A nanobody against a DUF2442 protein from Thiomicrospira

A loop phenylalanine, set between a cysteine and a proline, marked the binding site on the target, a DUF2442 domain-containing protein from Thiomicrospira. The site also held other hydrophobic side chains and several aspartates. All structures and binding outcomes described here were computed, and none was measured.

The target sequence, possibly one domain of the full protein: MITLKIDKVDYLGDYQLKLFFNDGKIQKIDFADFIKSSLNPAISKYQDLSLFKAYRLTDGDLEWGDFDLCFPIADLYDNCHIEAPSPEAA

The starting nanobody: QVQLVESGGGLVQAGGSLRLSCVVSGSDISRSVMGWYRQAPGKQRELVAAILPNGNTYYVDSVKGRFTISKDNAKKTVYLQMNSLKPEDTADYFCNLESLSGGPLNVWGQGTQVTVSS

Modelled complex:
């Protein structure tokens, strides 16, 4: 049994990130709709790319602003908003 | 499916207090941005308060010092303590969860009415 973690994150431009999970899965996520559709300024402020690009990997979690914004790892792993050719892992 | 159920609204005199609750089912809330919004008749829905995964909170200026948002991750519940209520606080209050998964990016409750009489 393995606890899912993100090993690496690559910035792909705009609001797109490429995530490398510790089981070998690679996922691409476009955060544009999430950020731009929010009525919450604590989320919509990330339309500023300098803030968006300041993401961090902390103990295998993707986060911004010392966990002001983060996501359950399963949500990132199963993201269906961006096409991902990698095999799905349980 | 993710569902949000608000409660605690009602009729209260100006200067009074109410505590709203929002129970979330179908998801945990520890890594989600949660918020309370309100909508008065003929007006746009506006953010009232938000609580972030790290526990940081945000408030619209008109409620700052009077309202407190909090949460209990184990009970999957978000609260809004409303003190020193004013007639302009009268609105439908909605709980919100923002998420990347499970269909819609925003999940809303049905709302709970707060009416503040002068």
């Amino acid at each position: 049994m393995i606890t899912l973690k993100i090993d690496k994150v690559d910035y792909l431009g705009d609001y797109q990130l490429k995530l490398f999970f510790n089981d070998g899965k690679i996922q691409k996520i476009d955060f544009a709709d999430f950020i731009k559709s929010s009525l919450n300024p604590a989320i919509s402020k990330y339309q500023d790319l300098s803030l968006f690009k300041a993401y961090r990997l902390t103990d295998g979690d993707l986060e911004w602003g010392d966990f002001d914004l983060c996501f359950p790892i399963a949500d990132l792993y199963d993201n269906c908003h961006i096409e991902a050719p990698s095999p799905e892992a349980a | 499916q993710v569902q949000l159920v608000e409660s605690g609204g009602g009729l209260v005199q100006a200067g009074g207090s109410l505590r709203l609750s929002c129970v979330v089912s179908g998801s945990d809330i520890s890594r989600s941005v949660m918020g309370w919004y309100r909508q008065a008749p003929g007006k746009q829905r506006e953010l009232v308060a938000a609580i972030l995964p790290n526990g940081n909170t945000y408030y619209v200026d008109s409620v700052k010092g009077r309202f407190t948002i909090s949460k209990d991750n184990a009970k999957k519940t978000v609260y809004l303590q409303m003190n020193s209520l004013k007639p302009e606080d009268t609105a439908d209050y909605f709980c919100n969860l923002e998420s990347l998964s499970g269909g819609p990016l925003n999940v809303w409750g049905q709302g709970t009415q707060v009416t503040v009489s002068s």

Numbering ran sequentially along each chain, with no antibody scheme. In the starting model, binder R31 in CDR1 formed a salt bridge with target D61 and lay against C70, P72 and that phenylalanine, F71. In CDR2, binder L52, P53, N54 and N56 gathered around target D68. In CDR3, binder L100 sat against target F31, F34 and F71, while binder E98 and S101 hydrogen-bonded to target S38 and D75, respectively. Each variant was made from the running best, and every substitution was in the binder.

The first variant combined S99M and S101K in CDR3, and predicted affinity fell sharply. Binder S99 had only grazed target F34 and D75, and binder S101 had hydrogen-bonded to D75. A lysine might have been expected to suit an aspartate, but the variant could not be placed reliably on the target, so no contacts explained the loss. The starting design remained the running best.

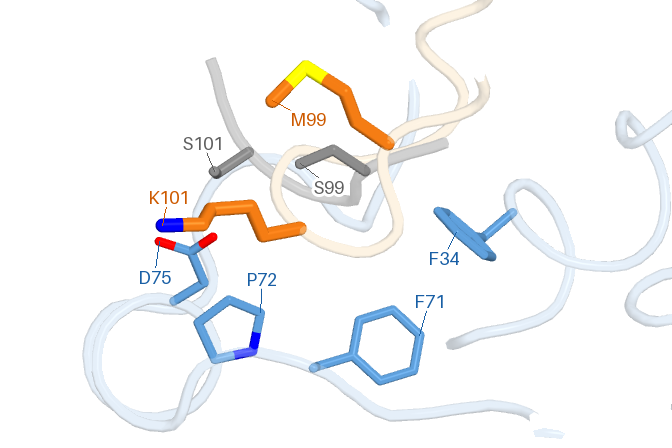
S99M and S101K near target F34, F71, P72 and D75, with old side chains in gray, new ones in orange and target residues in blue. The close-ups each come from a single predicted structure, whose polar contacts are dashed; the description keeps to bonds found in a majority of the models.

With N54G in CDR2, predicted binding was stronger. The asparagine had rested against target F67 and D68 and hydrogen-bonded to D68 and the backbone of D66. Glycine kept only the main-chain hydrogen bond to target F67, and binder L105 also left target D33. Lost contacts did not explain a gain, though glycine may have let the loop turn with less strain. This variant became the running best.

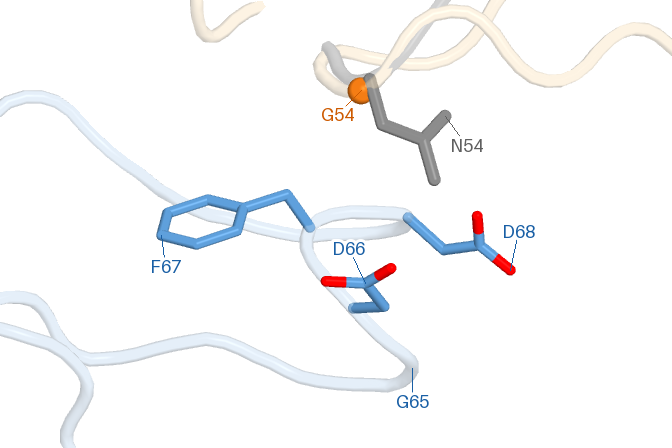
N54G beside target G65, D66, F67 and D68.

P53H in CDR2 and G103A in CDR3 together had a negative predicted effect. The proline had sat against target D68 and C70. Histidine reached target L69, C70 and F71 and hydrogen-bonded to the backbone there, but the nanobody shifted, and binder R31 lost its salt bridge to target D61, its contact with C70 and a hydrogen bond to the F71 backbone. Binder A103 made no lasting contact. The larger ring may have crowded the arginine, and neither substitution was kept.

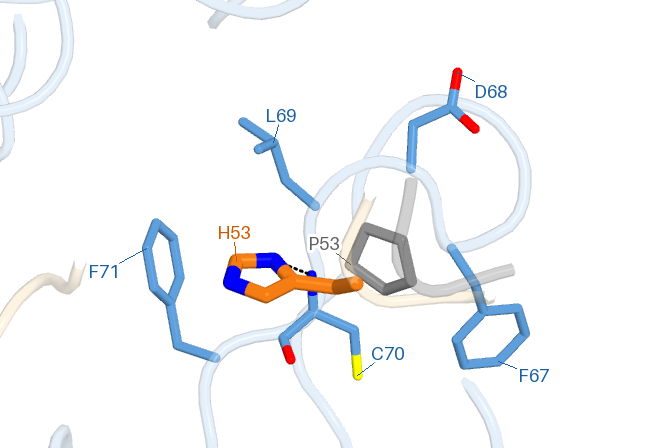
P53H along target F67, D68, L69, C70 and F71.

P104F in CDR3 was predicted to be harmful. The proline had lain against target H81, whereas the phenylalanine met target F34. Pairing aromatic rings evidently did not make up for the change, perhaps because proline's rigidity helped shape the loop. The running best kept its proline.

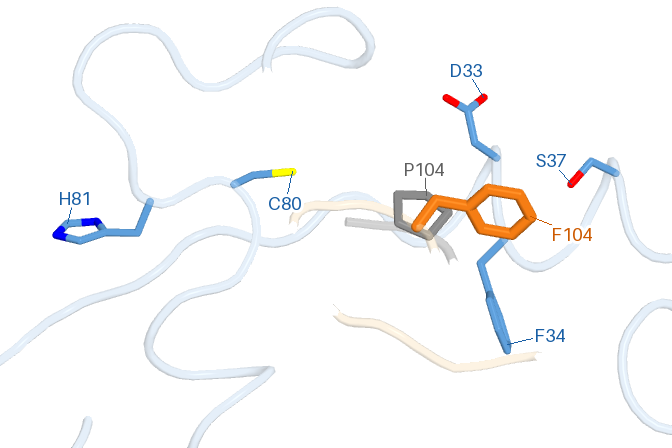
P104F with target D33, F34, S37, C80 and H81.

Predicted affinity fell with G103Q in CDR3. The glycine had only brushed target C80 and H81, and glutamine found no consistent partner. Elsewhere, binder S101 and L105 settled against target D75 and D33, respectively. The contacts did not account for the decline, which may have reflected a preference for a flexible backbone here. The substitution was dropped.

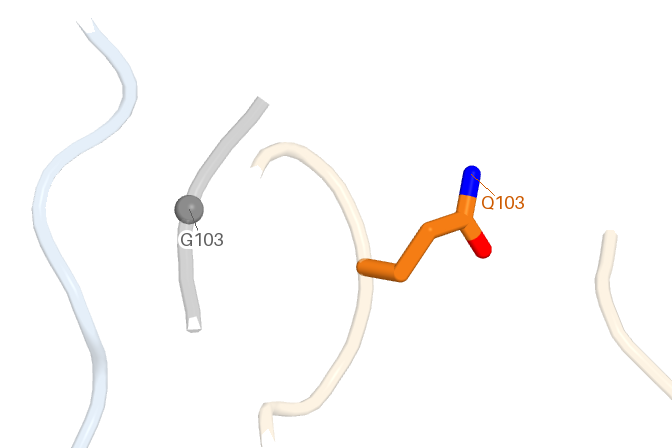
G103Q, with the old binder laid onto the new pose and no target residue near enough to draw.

The next variant carried R31S in CDR1 with L100D and G103D in CDR3, and predicted binding was much weaker. No dependable complex emerged. The substitutions removed the arginine that paired with target D61 and put a charge where leucine had met target F31, F34 and F71. Adding acids to face an acidic site was probably unfavorable too, but these costs could not be separated. None was carried forward.

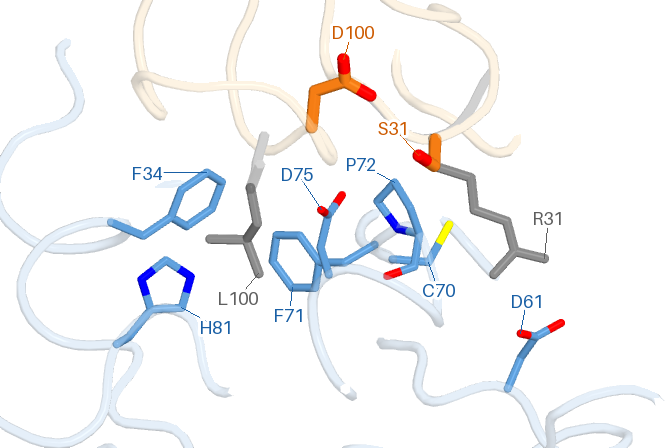
L100D and R31S, laid onto the earlier design's pose, near target F34, D61, C70, F71 and P72.

G54Y in CDR2 with G103N in CDR3 had a strongly negative predicted effect. Binder G54 had bonded to target F67 backbone to backbone, and binder G103 had lain at the fringe of the site. The variant had no well-defined binding position. Replacing both glycines may have distorted the loops, and the running best was unchanged.

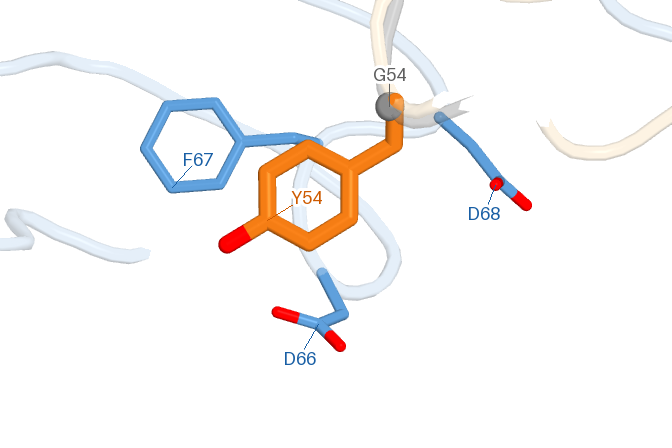
G54Y, laid onto the earlier design's pose, beside target D66, F67 and D68.

G54N, L100F and G102R came together, and predicted affinity rose. In CDR2, the restored asparagine recovered its contacts with target D66, F67 and D68. In CDR3, binder F100 kept leucine's partners, target F31, F34 and F71, and also reached I29, as a larger ring in an aromatic patch might. Binder R102 lay against target D78, where glycine had made only faint contacts, and the backbone of binder G103 gained a hydrogen bond to target N79. This variant alone could not assign the credit, and all three substitutions entered the running best.

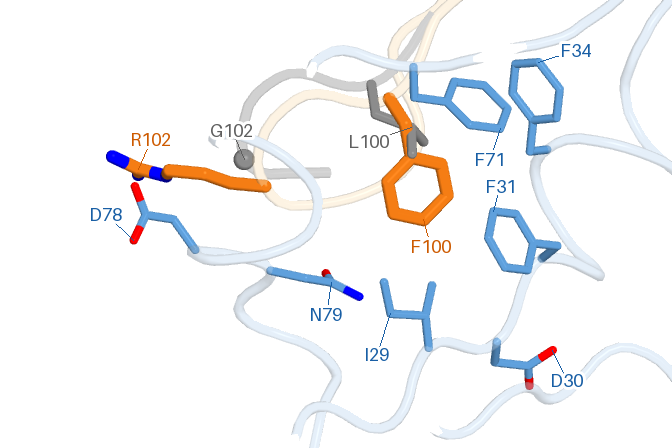
L100F and G102R with target I29, F31, F34, F71, D78 and N79.

L52F in CDR2 and S99F in CDR3 were predicted to be very harmful. The leucine had fitted against target A42 and D68, and the serine had lightly touched target F34, F71 and P72. The new rings may have been too bulky for those spaces, although the modelled complex was too uncertain to show it. Both were discarded.

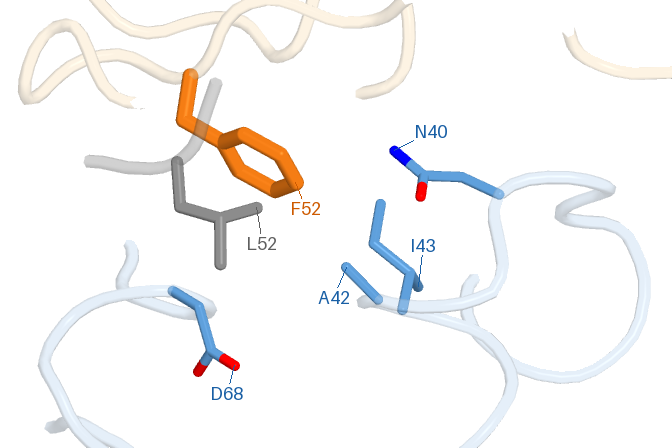
L52F near target N40, A42, I43 and D68.

With R31N, P53A and F100Y, one in each CDR, predicted affinity fell steeply. No trustworthy arrangement was found. Asparagine could not replace the salt bridge to target D61, alanine offered less surface than proline to target D68 and C70, and tyrosine brought a hydroxyl to the hydrophobic patch. Any of these could have contributed, and the running best stood.

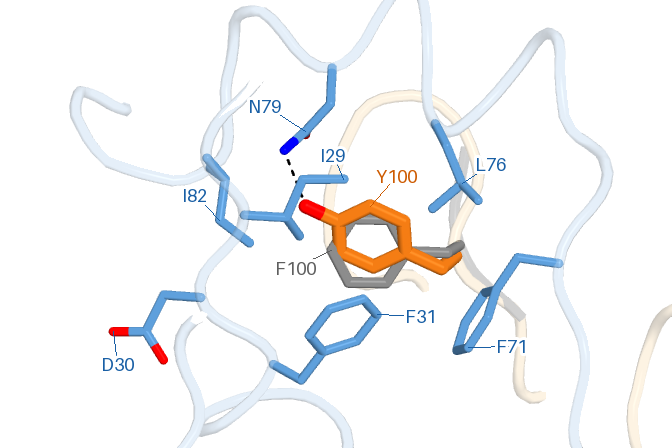
F100Y among target I29, F31, F71, L76, N79 and I82.

L52F in CDR2 was then joined by R102Y and P104F in CDR3, and predicted binding was far weaker. Binder F52 kept target A42 but exchanged D68 for I43. Binder Y102 met target H81 in place of D78, and binder F104 added target D33 to F34. Meanwhile, binder R31 switched its salt bridge from target D61 to D75 and lost its hold on C70 and the F71 backbone. That rearrangement may have outweighed the new packing, and the variant was set aside.

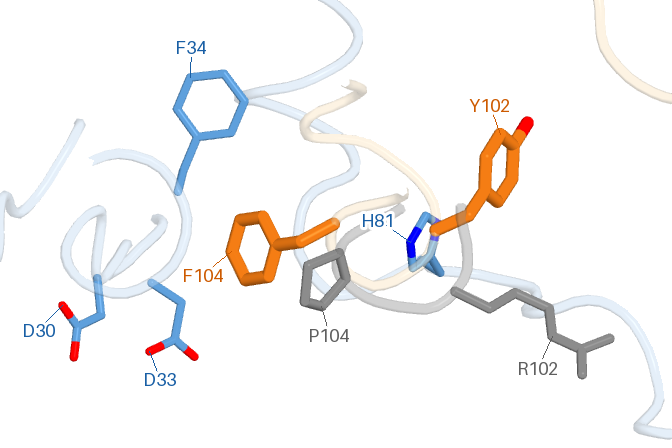
R102Y and P104F near target D30, D33, F34 and H81, with the old binder laid onto the new pose.

The predicted effect of R31P, N56S and S101F, spread across the CDRs, was strongly negative. Neither binder P31 nor S56 held on to the target, so their predecessors' links to target D61 and D68 disappeared. Binder F101 merely skimmed target D75 and H81. The nanobody moved, and binder P53 came away from target D68 and C70, suggesting that the lost polar links had helped position it. Nothing was retained.

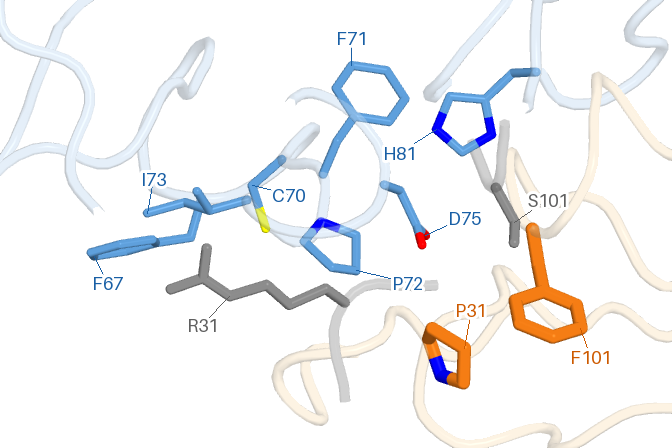
S101F and R31P with target C70, F71, P72, D75 and H81.

N54G in CDR2 with R102G in CDR3 was predicted to be helpful. Binder G54 again kept only its backbone bond to target F67. The arginine's contact with target D78 went, as did the bond from binder G103 to target N79, so the contacts did not explain the improvement. This new running best differed from the earlier N54G design only by L100F, which pointed to a predicted benefit from the phenylalanine itself.

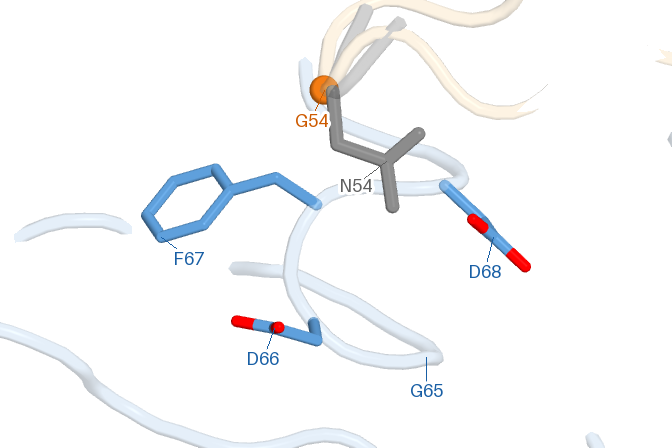
N54G against target G65, D66, F67 and D68.

Predicted affinity fell a long way with V33I, P53W and F100W, one in each CDR. Binder I33 touched target I43 as valine had. Binder W53 spread onto target L69 and F71, and binder W100 added contact with target D75 and a hydrogen bond to N79. Yet binder R31 lost target D61, C70 and the F71 backbone, just as in the P53H variant. A large ring at position 53 was therefore a plausible cause, though never tested alone. The variant was dropped.

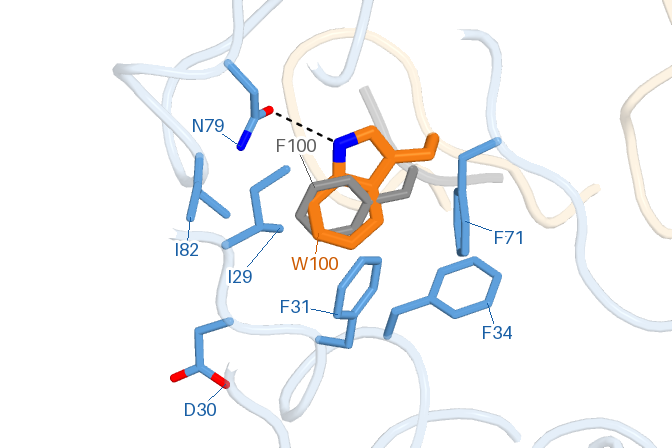
F100W among target I29, F31, F34, F71 and N79.

R31G in CDR1 and L52S in CDR2 made predicted binding much weaker. They stripped away the side chain that spanned target D61, C70, F71 and P72 and shortened the one covering target A42 and D68. The nanobody had no convincing placement, presumably because too much of its contact surface had gone. The running best stayed as it was.

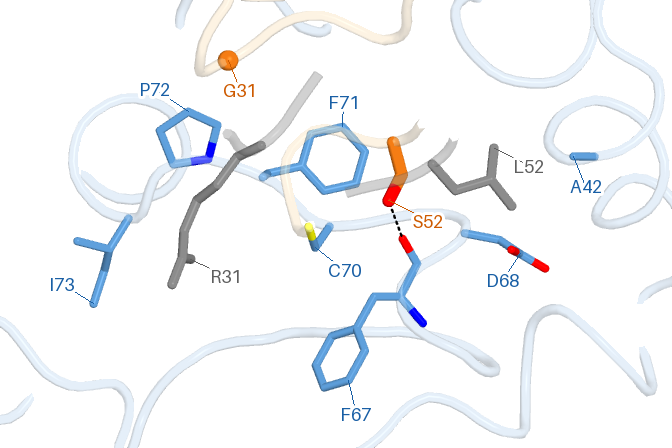
R31G and L52S near target A42, D68, C70, F71 and P72.

N56R in CDR2 and S101R in CDR3 had a positive predicted effect. Binder N56 had hydrogen-bonded to target D68, and binder S101 had rested against target D75. Each arginine now lay along the same aspartate and formed a salt bridge with it. Long, positive side chains seemed to suit these acids, although neither substitution was tested separately. Both joined the running best.

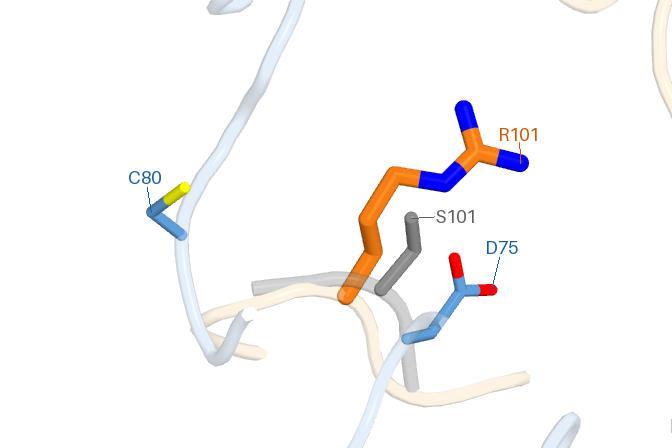
S101R beside target D75 and C80.

L52R and G54A in CDR2, with F100T in CDR3, were predicted to be severely harmful. The binding position became uncertain, leaving only chemical inference. Threonine was probably too small and polar to cover target I29, F31, F34 and F71. Arginine put a charge where leucine had met target A42, and alanine restricted the backbone beside target F67. All three were rejected.

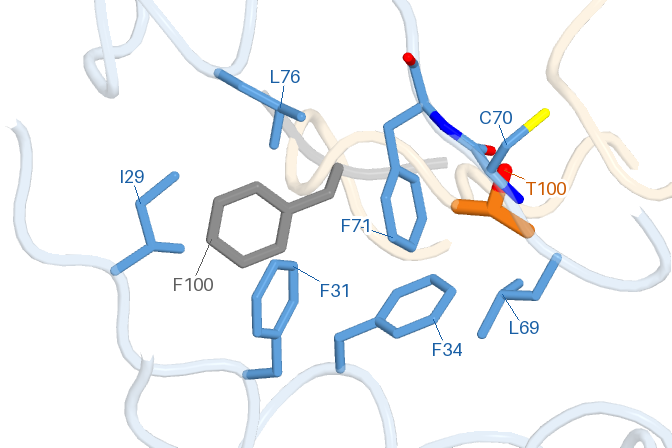
F100T, laid onto the earlier design's pose, among target I29, F31, F34 and F71.

With S99M and P104A in CDR3, predicted binding was weaker. Methionine pressed against target P72, which serine had only grazed. Alanine kept the proline's contact with target F34 but lost D33. Crowding at position 99 or a looser loop at position 104 could have been responsible, and neither change was kept.

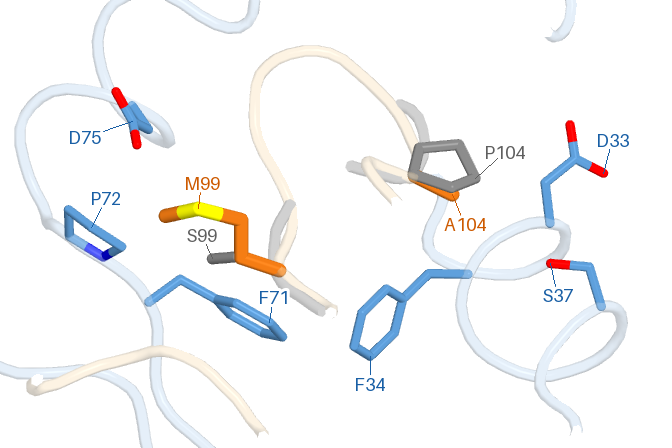
P104A and S99M with target D33, F34, F71 and P72.

R31S in CDR1 was made alone, and predicted affinity fell sharply. Serine still touched target P72 but lost the salt bridge to D61, the packing against C70 and F71, and the hydrogen bond to the F71 backbone. New packing between binder E98 and target S38 did not compensate. This isolated the importance of the arginine, previously replaced only alongside other residues, and it was retained.

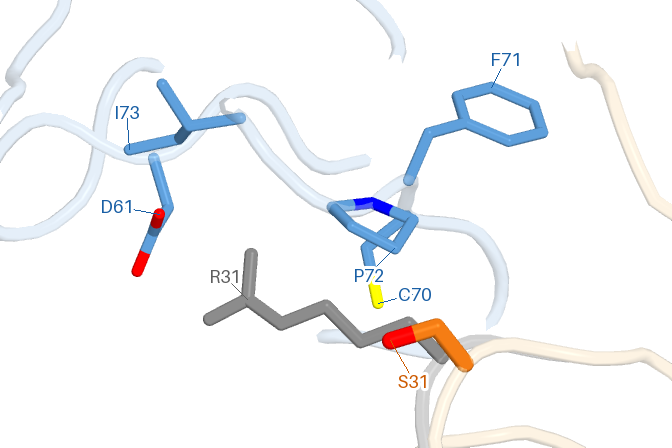
R31S with target D61, C70, F71, P72 and I73.

The overall best was the variant that introduced N56R and S101R, which also carried N54G and L100F. Its predicted binding was much stronger than that of the starting design, and its interface was modelled with confidence.

The final sequence: QVQLVESGGGLVQAGGSLRLSCVVSGSDISRSVMGWYRQAPGKQRELVAAILPGGRTYYVDSVKGRFTISKDNAKKTVYLQMNSLKPEDTADYFCNLESFRGGPLNVWGQGTQVTVSS

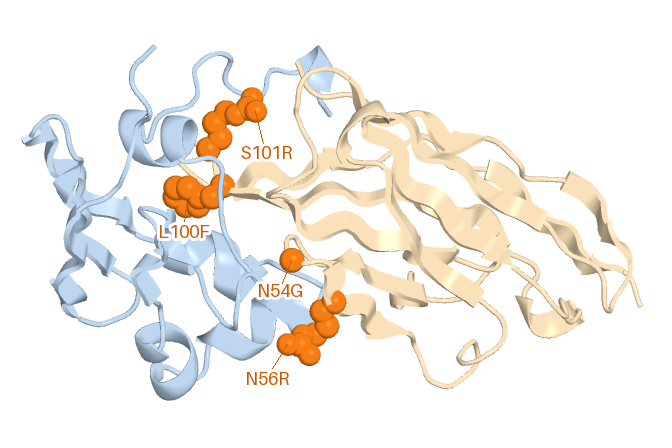
The whole final complex, with the target in pale blue, the binder in pale orange and side chains that differ from the start as orange spheres.

Taken together, the predictions favored a binder with arginine at position 31, reaching target D61 and lying across C70, F71 and P72, and phenylalanine at position 100, against target I29, F31, F34 and F71. They favored arginines at binder positions 56 and 101, as a pair, opposite target D68 and D75. CDR2 did best with leucine at 52, proline at 53 and glycine at 54. Around these, binder V33 and E98 met target I43, and framework residues Y37, L47 and W108 covered target L39 and N40.

The predictions went against replacing binder R31, and against variants with a small polar or acidic residue at 100, larger side chains at 52, 53 or 99, or replacements for binder G103 or P104, though most of these were tested only in combination. Added packing was not enough in itself: every variant that broke the salt bridge between binder R31 and target D61 had weaker predicted binding, whatever contacts it gained.